The target is an ArsR family transcriptional regulator from Bacillales: MNQTHPLRSEDIASYVKVMSDPTRLLILKLVSKKEYCVCQFVEMFEMSQPSISQHLKKLKSLQLIEETRRGQWRFYSLNTASNATDIVHAIIDQIPDQDEHYVDLINKERPVDCG

The starting design is a minibinder of 64 residues: MTERERRALEDFGEYLKENPGIRKGLDEILEMGYDFVDVDESKLSPEQRKAYQAMDAFVEKYIQ

The two are predicted to dock like this:
């Protein structure tokens, strides 16, 4: 169900705060294009799984991303039903697809065996 | 990767070397199919819950 409730200033402040982190900002750009699992983020960002998981937890707690299970794997994608969708796109659309950091992440992406 | 995130990775690695029981508990949680994003702590053993809580407290220092 789409949530179209009016955003309060405190809601907007929370979304802006969570997106101010460069790692979470790039995670949002990635998941706006396709779904990813934690192991893919670990390799792309070269960060520990607990660190990646904490970033995902913060995004998920504000309902900016959603989880889909496929077999034993958990995949994350952008939550397009969120009342934050317009503000998320307003921010991540400022990152060009040729952004040096974004391209580096894409170049390190590996397939996941979702058995 | 930022310098802050690189240091966090190195510090967590050292923490696990000094805390093999925590490392073991985290490995067991992963074997249960969790990815640490959403963990049902009621399904963890006391030792596993302690390991998860220690990890969570550790990363809270570095991930805002």
């Amino acid at each position: 169900m789409n949530q179209t409730h009016p955003l309060r200033s405190e809601d907007i402040a929370s979304y802006v705060k969570v997106m101010s982190d460069p790692t979470r900002l790039l995670i949002l750009k990635l998941v706006s294009k396709k779904e990813y699992c934690v192991c893919q983020f670990v390799e792309m960002f070269e960060m520990s799984q607990p660190s990646i998981s904490q970033h995902l937890k913060k995004l998920k707690s504000l309902q900016l991303i959603e989880e889909t299970r496929r077999g034993q794997w958990r995949f994350y994608s952008l939550n397009t039903a969120s009342n934050a969708t317009d503000i998320v796109h307003a921010i991540i659309d400022q990152i060009p697809d040729q952004d040096e950091h974004y391209v580096d992440l894409i170049n390190k992406e590996r397939p996941v065996d979702c058995g | 990767m930022t310098e802050r995130e690189r240091r966090a990775l190195e510090d967590f690695g050292e923490y696990l070397k000094e805390n093999p029981g925590i490392r073991k508990g985290l490995d067991e949680i992963l074997e249960m199919g969790y990815d640490f994003v959403d963990v049902d702590e009621s399904k963890l053993s006391p030792e596993q819950r302690k390991a998860y809580q220690a990890m969570d407290a550790f990363v809270e220092k570095y991930i805002q």

The site centres on a target helix running from Gln49 to Lys60, which presents the nonpolar ring of Pro50 among polar side chains and several lysines. Around it lie the target's preceding loop (Glu46 to Ser48), the stretch from Asp21 to Arg24, and the strand residues Glu67, Arg74 and Tyr76. Every structure and binding effect described here is predicted by computation rather than measured. Each candidate carries one swap in the binder and is compared with the parent, meaning the best design so far.

What happens when V37A shortens a side chain in the binder's central loop? The modelled interaction gets much weaker. In the parent, Val37 nestles against the target's Ser53, Leu56, Lys57 and Tyr76, whereas the alanine candidate has no reliable predicted placement. A lone methyl group probably leaves too much of this patch uncovered, and valine stays.

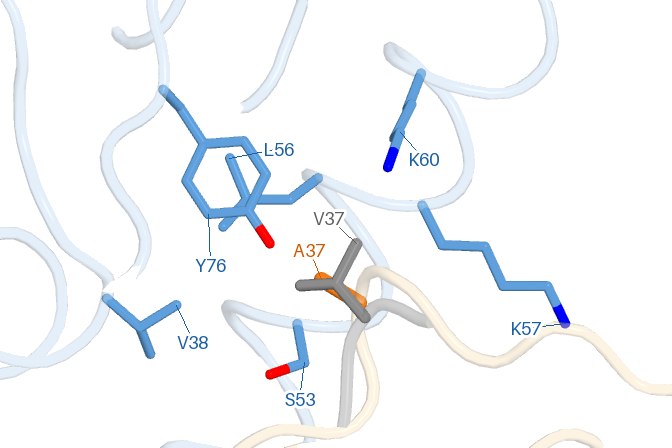
V37A is shown with the old side chain in gray, the new one in orange, and target residues including Ser53, Leu56, Lys57 and Tyr76 in blue. Only one of the repeated predictions is pictured each time, with dashes for its possible hydrogen bonds; the text goes by what most predictions agree on, which may be fewer bonds.

How does M55V, in the binder's third helix, compare with the parent? It underperforms in silico by a wide margin and is dropped. Met55 rests on the target's Pro50, but with valine the binder cannot be placed with confidence. Valine is shorter and branches next to the backbone, so it may both fall short of the proline and suit the helix less well.

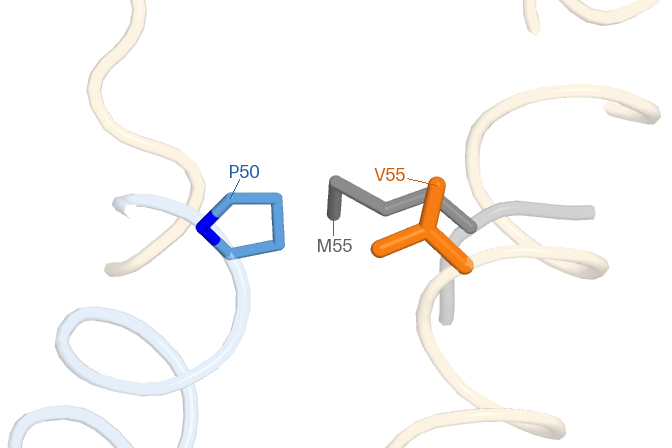
M55V is shown beside the target's Pro50.

What does V37D do by putting a carboxylate in the central loop? It makes the modelled interaction far weaker. Valine's packing against the target's Ser53, Leu56, Lys57 and Tyr76 gives way to an uncertain complex. Although Lys57 could in principle pair with an acid, the cost of stripping water from a charge in this snug spot likely outweighs any attraction.

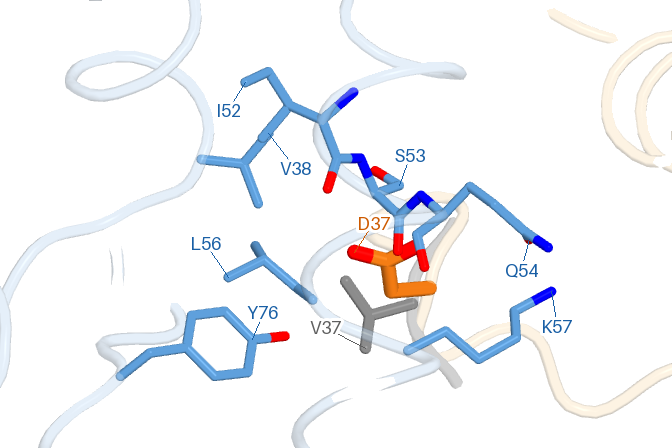
V37D is laid onto the parent's pose, near target residues including Ser53, Leu56, Lys57 and Tyr76.

How does the binder fare with V37L, which is larger but still hydrophobic? This candidate underperforms heavily in silico. No dependable pose emerges to show whether leucine keeps valine's contacts around the target's Leu56 and Tyr76. Hydrophobic character alone appears insufficient, which suggests that valine's size and branching matter too.

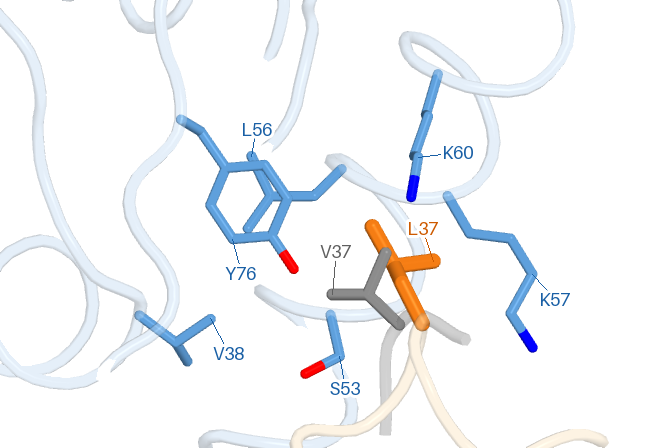
V37L is overlaid on the parent's pose, with the target's Val38, Ser53, Leu56, Lys57, Lys60 and Tyr76.

What follows from V37E, with its longer reach? The modelled interaction again gets much weaker, and the starting design remains the parent. The prediction is too uncertain to assign glutamate any contacts in place of valine's packing. Taken together, the swaps at this position point to a close-fitting spot on the target that favors a compact, uncharged side chain large enough to fill it.

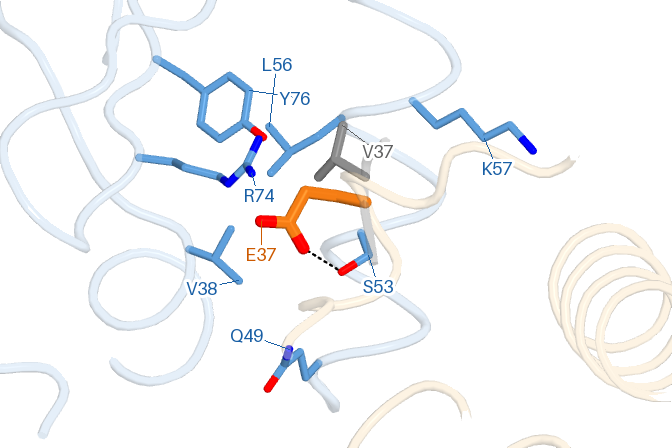
V37E is shown among target residues including Ser53, Leu56, Lys57, Arg74 and Tyr76.

What is the effect of E5D, which shortens an acid in the binder's first helix? The candidate outperforms the parent in silico. Glu5 lies against the target's Met47 and hydrogen-bonds to Thr23, but it also brings its negative charge close to the target's Asp21. Asp5 keeps the Met47 contact while shedding both the hydrogen bond and the like-charge approach in this model. Nearby, the binder's Arg4 gains a salt bridge to Asp21, and its Met1 loses contact with Met47. Better charge matching plausibly outweighs the losses, and E5D is carried forward.

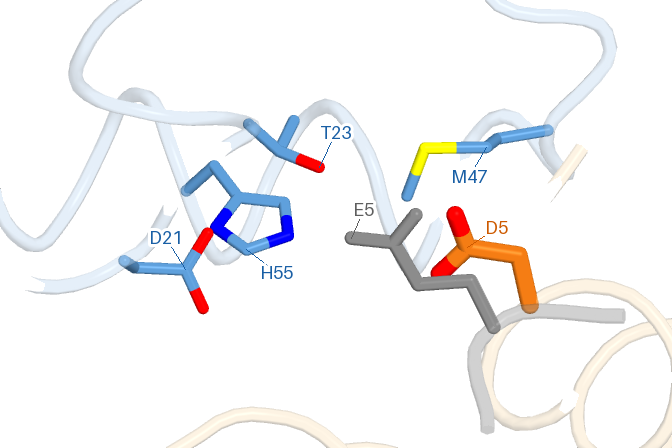
E5D is shown with the target's Asp21, Thr23, Met47 and His55.

How does the new parent respond to F36W, a larger aromatic ring in the central loop? Its modelled interaction gets far weaker, so phenylalanine is retained. Phe36 sits against the target's Gln49 and Pro50, while the tryptophan candidate yields no trustworthy arrangement. The double ring may be too bulky to fit at the start of the target helix.

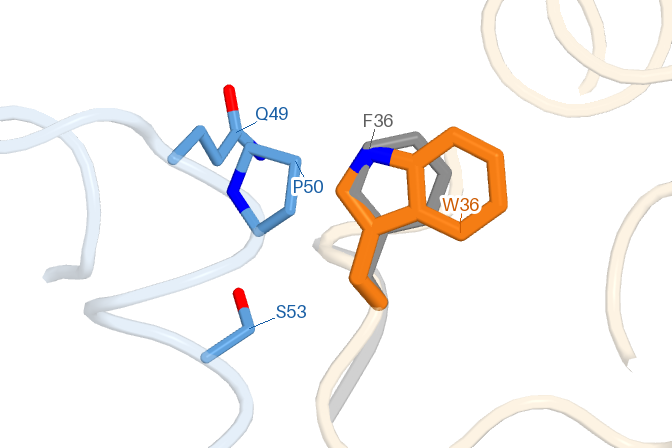
F36W is shown near the target's Gln49, Pro50 and Ser53.

What comes of L30Q, which places an amide on the binder's second helix? The candidate runs about level with the parent in silico. Leu30 only grazes the target's Gln49, whereas Gln30 hydrogen-bonds to it, and the binder's Asp38 gains packing against the target's Lys60. The new bond may do little more than replace bonds to water. The swap is not kept.

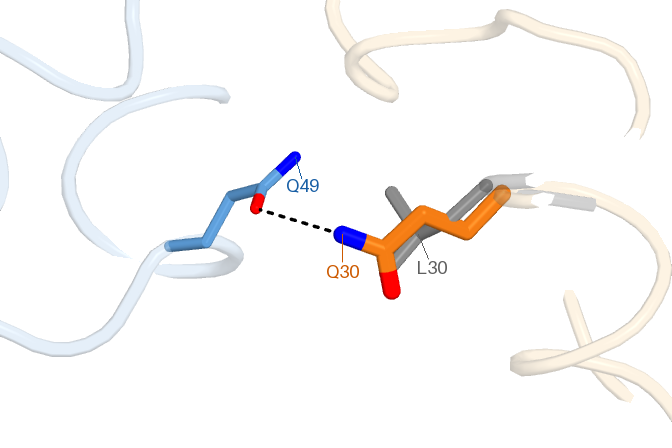
L30Q is shown beside the target's Gln49.

Where does V59L, in the binder's third helix, leave the design? The modelled interaction gets stronger. Leucine touches the same target residues as valine, Pro50 and Gln54. Around it, the binder's Asp56 gains backbone and side-chain hydrogen bonding with Gln54, while its Phe36 loses contact with the target's Gln49. Leucine reaches farther and generally suits a helix better than valine, so it may seat this helix more comfortably. V59L joins E5D in the parent.

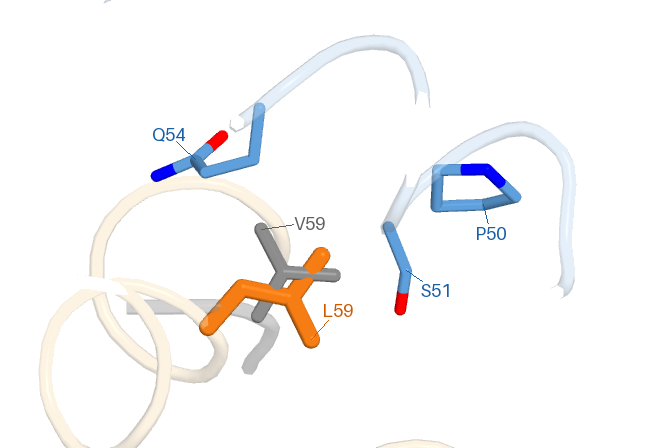
V59L is shown with the target's Pro50, Ser51 and Gln54.

With Leu59 in the binder, what does F36W do? It underperforms in silico, once more by a large margin. Phe36 now packs only against the target's Pro50, yet replacing it still leaves the binder without a convincing pose. The same result in two parents supports the inference that there is little room for a larger ring, and Phe36 stays.

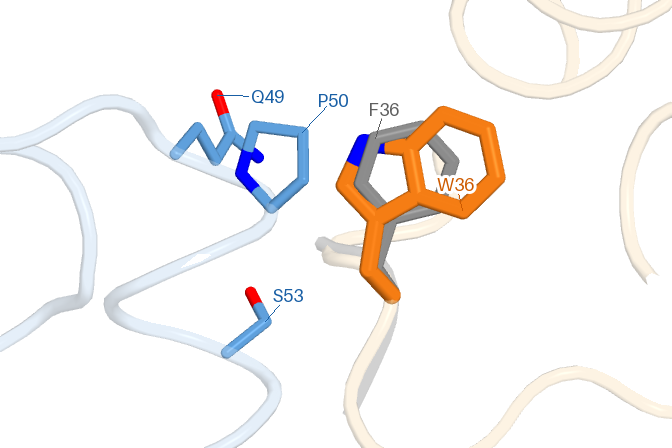
F36W is shown alongside the target's Gln49, Pro50 and Ser53.

What happens when L9D trades a hydrophobic side chain for an acid in the binder's first helix? The modelled interaction gets much stronger. Leu9 simply leans on the target's Ser48. Asp9 preserves that contact and adds hydrogen bonds to the backbone of Ser48 and to the hydroxyls of Ser48 and Ser51.

Here the target's loop turns into a helix, and the start of a helix commonly welcomes a negative charge. Aspartate probably succeeds by satisfying a cluster of hydrogen-bond donors that leucine cannot use. The parent now carries E5D+V59L+L9D.

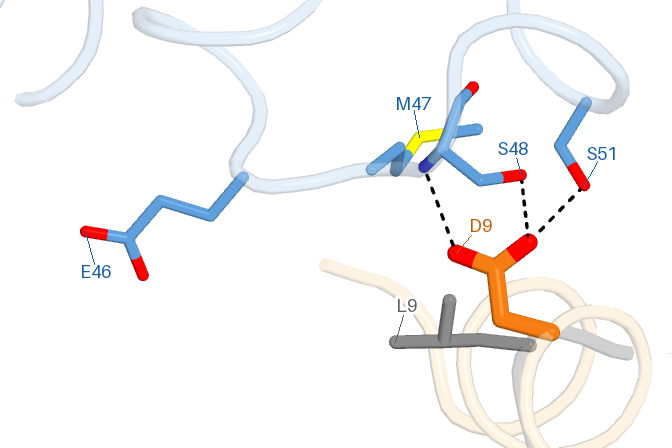
L9D is shown with the target's Glu46, Met47, Ser48 and Ser51.

How does I63S, near the binder's C-terminus, measure up? It underperforms the parent in silico and is set aside. Ile63 spreads across the target's Ser51, Gln54, His55 and Lys58, while serine offers only a hydrogen bond to Lys58. Elsewhere, the binder's Asp56 loses its hydrogen bonds to Gln54, though its Leu59 gains a backbone bond there. The binder's Asp35 also loses a salt bridge to the target's Arg74, and its Asp5 comes close to the like charge of the target's Asp21. The new polar contacts seem a poor exchange for broad packing and these other losses.

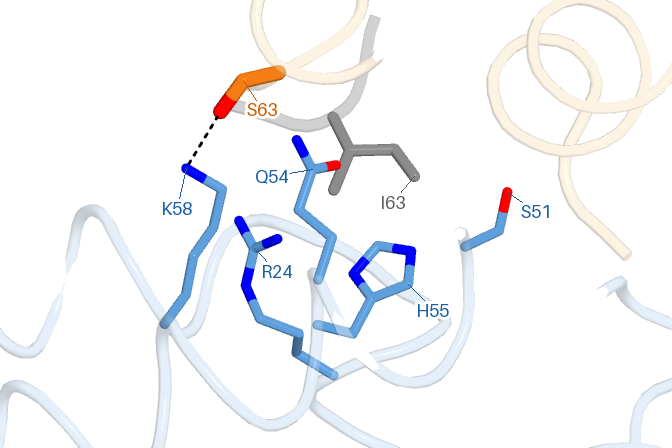
I63S is shown with the target's Arg24, Ser51, Gln54, His55 and Lys58.

What does M55I, a branched side chain of similar size, do in the third helix? The modelled interaction gets weaker. Where methionine packs against the target's Pro50, isoleucine hardly reaches it, and the binder's Ile63 slips off the target's Lys58. The binder does gain contacts, with Leu26 touching Pro50 and with the Asp35 backbone contact and Glu60 supplying hydrogen bonds to the target's Gln49 and Gln54 respectively, but these do not make up the difference. As with M55V, the likely lesson is that a long, unbranched chain reaches the proline best, so Met55 remains.

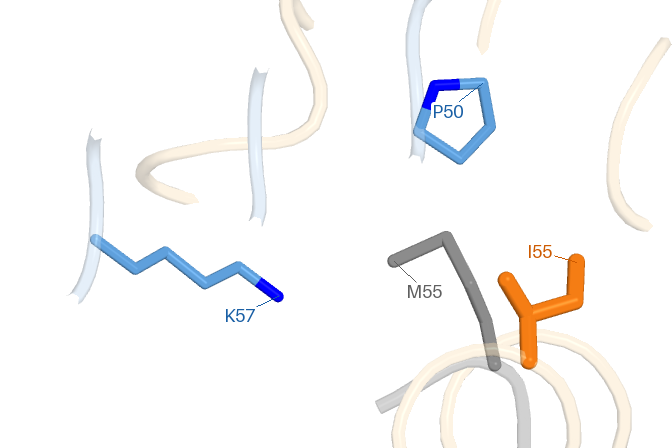
M55I is shown near the target's Pro50 and Lys57.

What results when G33E adds an acidic side chain to the central loop? The modelled interaction is essentially unchanged. In this parent Gly33 merely brushes the target's Arg74, whereas Glu33 forms a salt bridge and a backbone hydrogen bond with it. The binder's Leu30 and Tyr34 gain contacts with the target's Gln49, and Tyr34 also bonds to the target's Gln72. The binder's Asp38 escapes the like charge of the target's Glu67, but its Asp35 loses a backbone hydrogen bond to the target's Ser53. These mostly favorable changes do not explain the flat result. Glycine is kept.

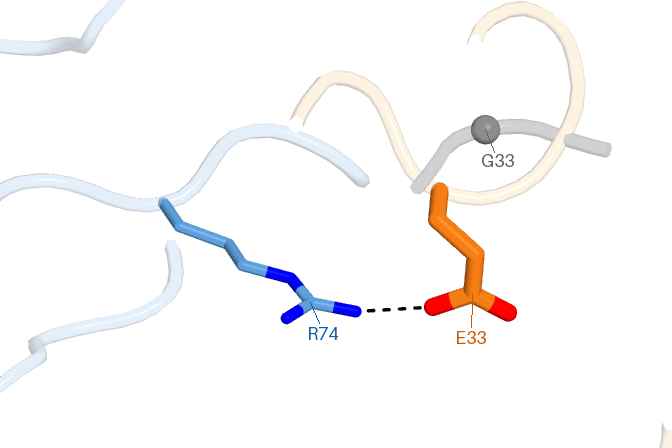
G33E is shown beside the target's Arg74.

How does F12Y, which adds a hydroxyl to a ring in the binder's first helix, perform? The candidate underperforms in silico, leaving Phe12 in place. Both rings lie against the target's Pro50, and the binder's Glu60 even gains a hydrogen bond to the target's Gln54, so the contacts give no clear cause. One possibility is that the hydroxyl is partly shielded from water without finding a partner.

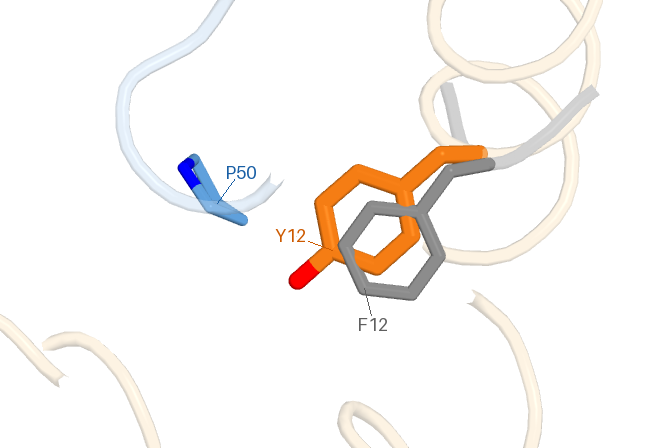
F12Y is shown next to the target's Pro50.

What is the outcome of T2E at the binder's N-terminal end? It roughly matches the parent in silico and is not adopted. Threonine and glutamate both touch the target's Pro22, and the added charge finds no partner. Farther away, the binder's Asp35 loses its salt bridge to the target's Arg74. Position 2 appears tolerant of this swap, perhaps because it lies at the edge of the interface.

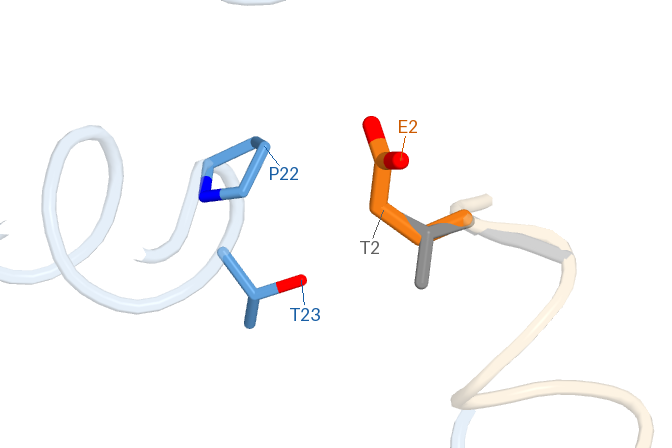
T2E is shown with the target's Pro22 and Thr23.

The best design of the series carries E5D+L9D+V59L and far outperforms the starting design in silico: MTERDRRADEDFGEYLKENPGIRKGLDEILEMGYDFVDVDESKLSPEQRKAYQAMDAFLEKYIQ

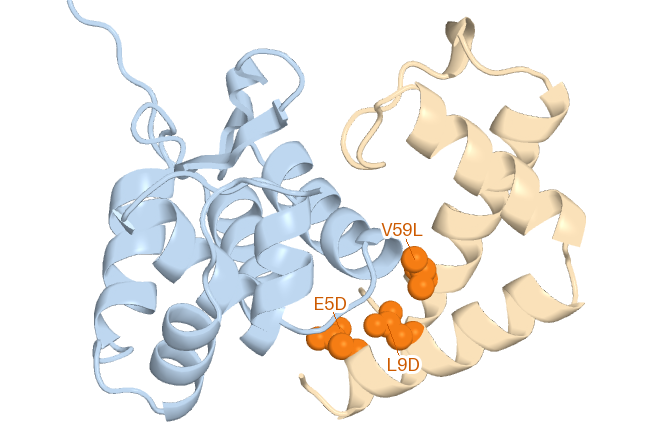
The whole final complex is shown with the target in pale blue, the binder in pale orange, and the side chains that differ from the start as orange spheres.

Against this target, the predictions favor closely fitted nonpolar side chains along the central helix of the site. The binder's Phe12, Phe36, Met55 and Leu59 gather around the target's Pro50, with phenylalanine preferred at 12 and 36, a long flexible chain at 55, and leucine over valine at 59. Binder position 37 calls for valine against the target's Leu56 and Tyr76, and position 63 for the broad contact of isoleucine.

The predictions also favor short acids on the binder's first helix. Asp9 brings the largest modelled gain, meeting the target's Ser48 and Ser51. In the confidently predicted final complex, the binder's Asp5 hydrogen-bonds to the target's Thr23 and His55, while its Arg4 pairs with the target's Asp21. The binder's Asp35, Asp38, Asp56 and Glu60 form salt bridges with the target's Arg74, Lys60, Lys57 and Lys58 respectively, although no swap tests them directly.

The changes to avoid, according to the models, are shrinking, enlarging or charging binder position 37, and placing tryptophan at 36, tyrosine at 12, valine or isoleucine at 55, or serine at 63. The polar swaps at positions 2, 30 and 33 make little predicted difference, so an added hydrogen bond or salt bridge is not by itself a sign of a better design.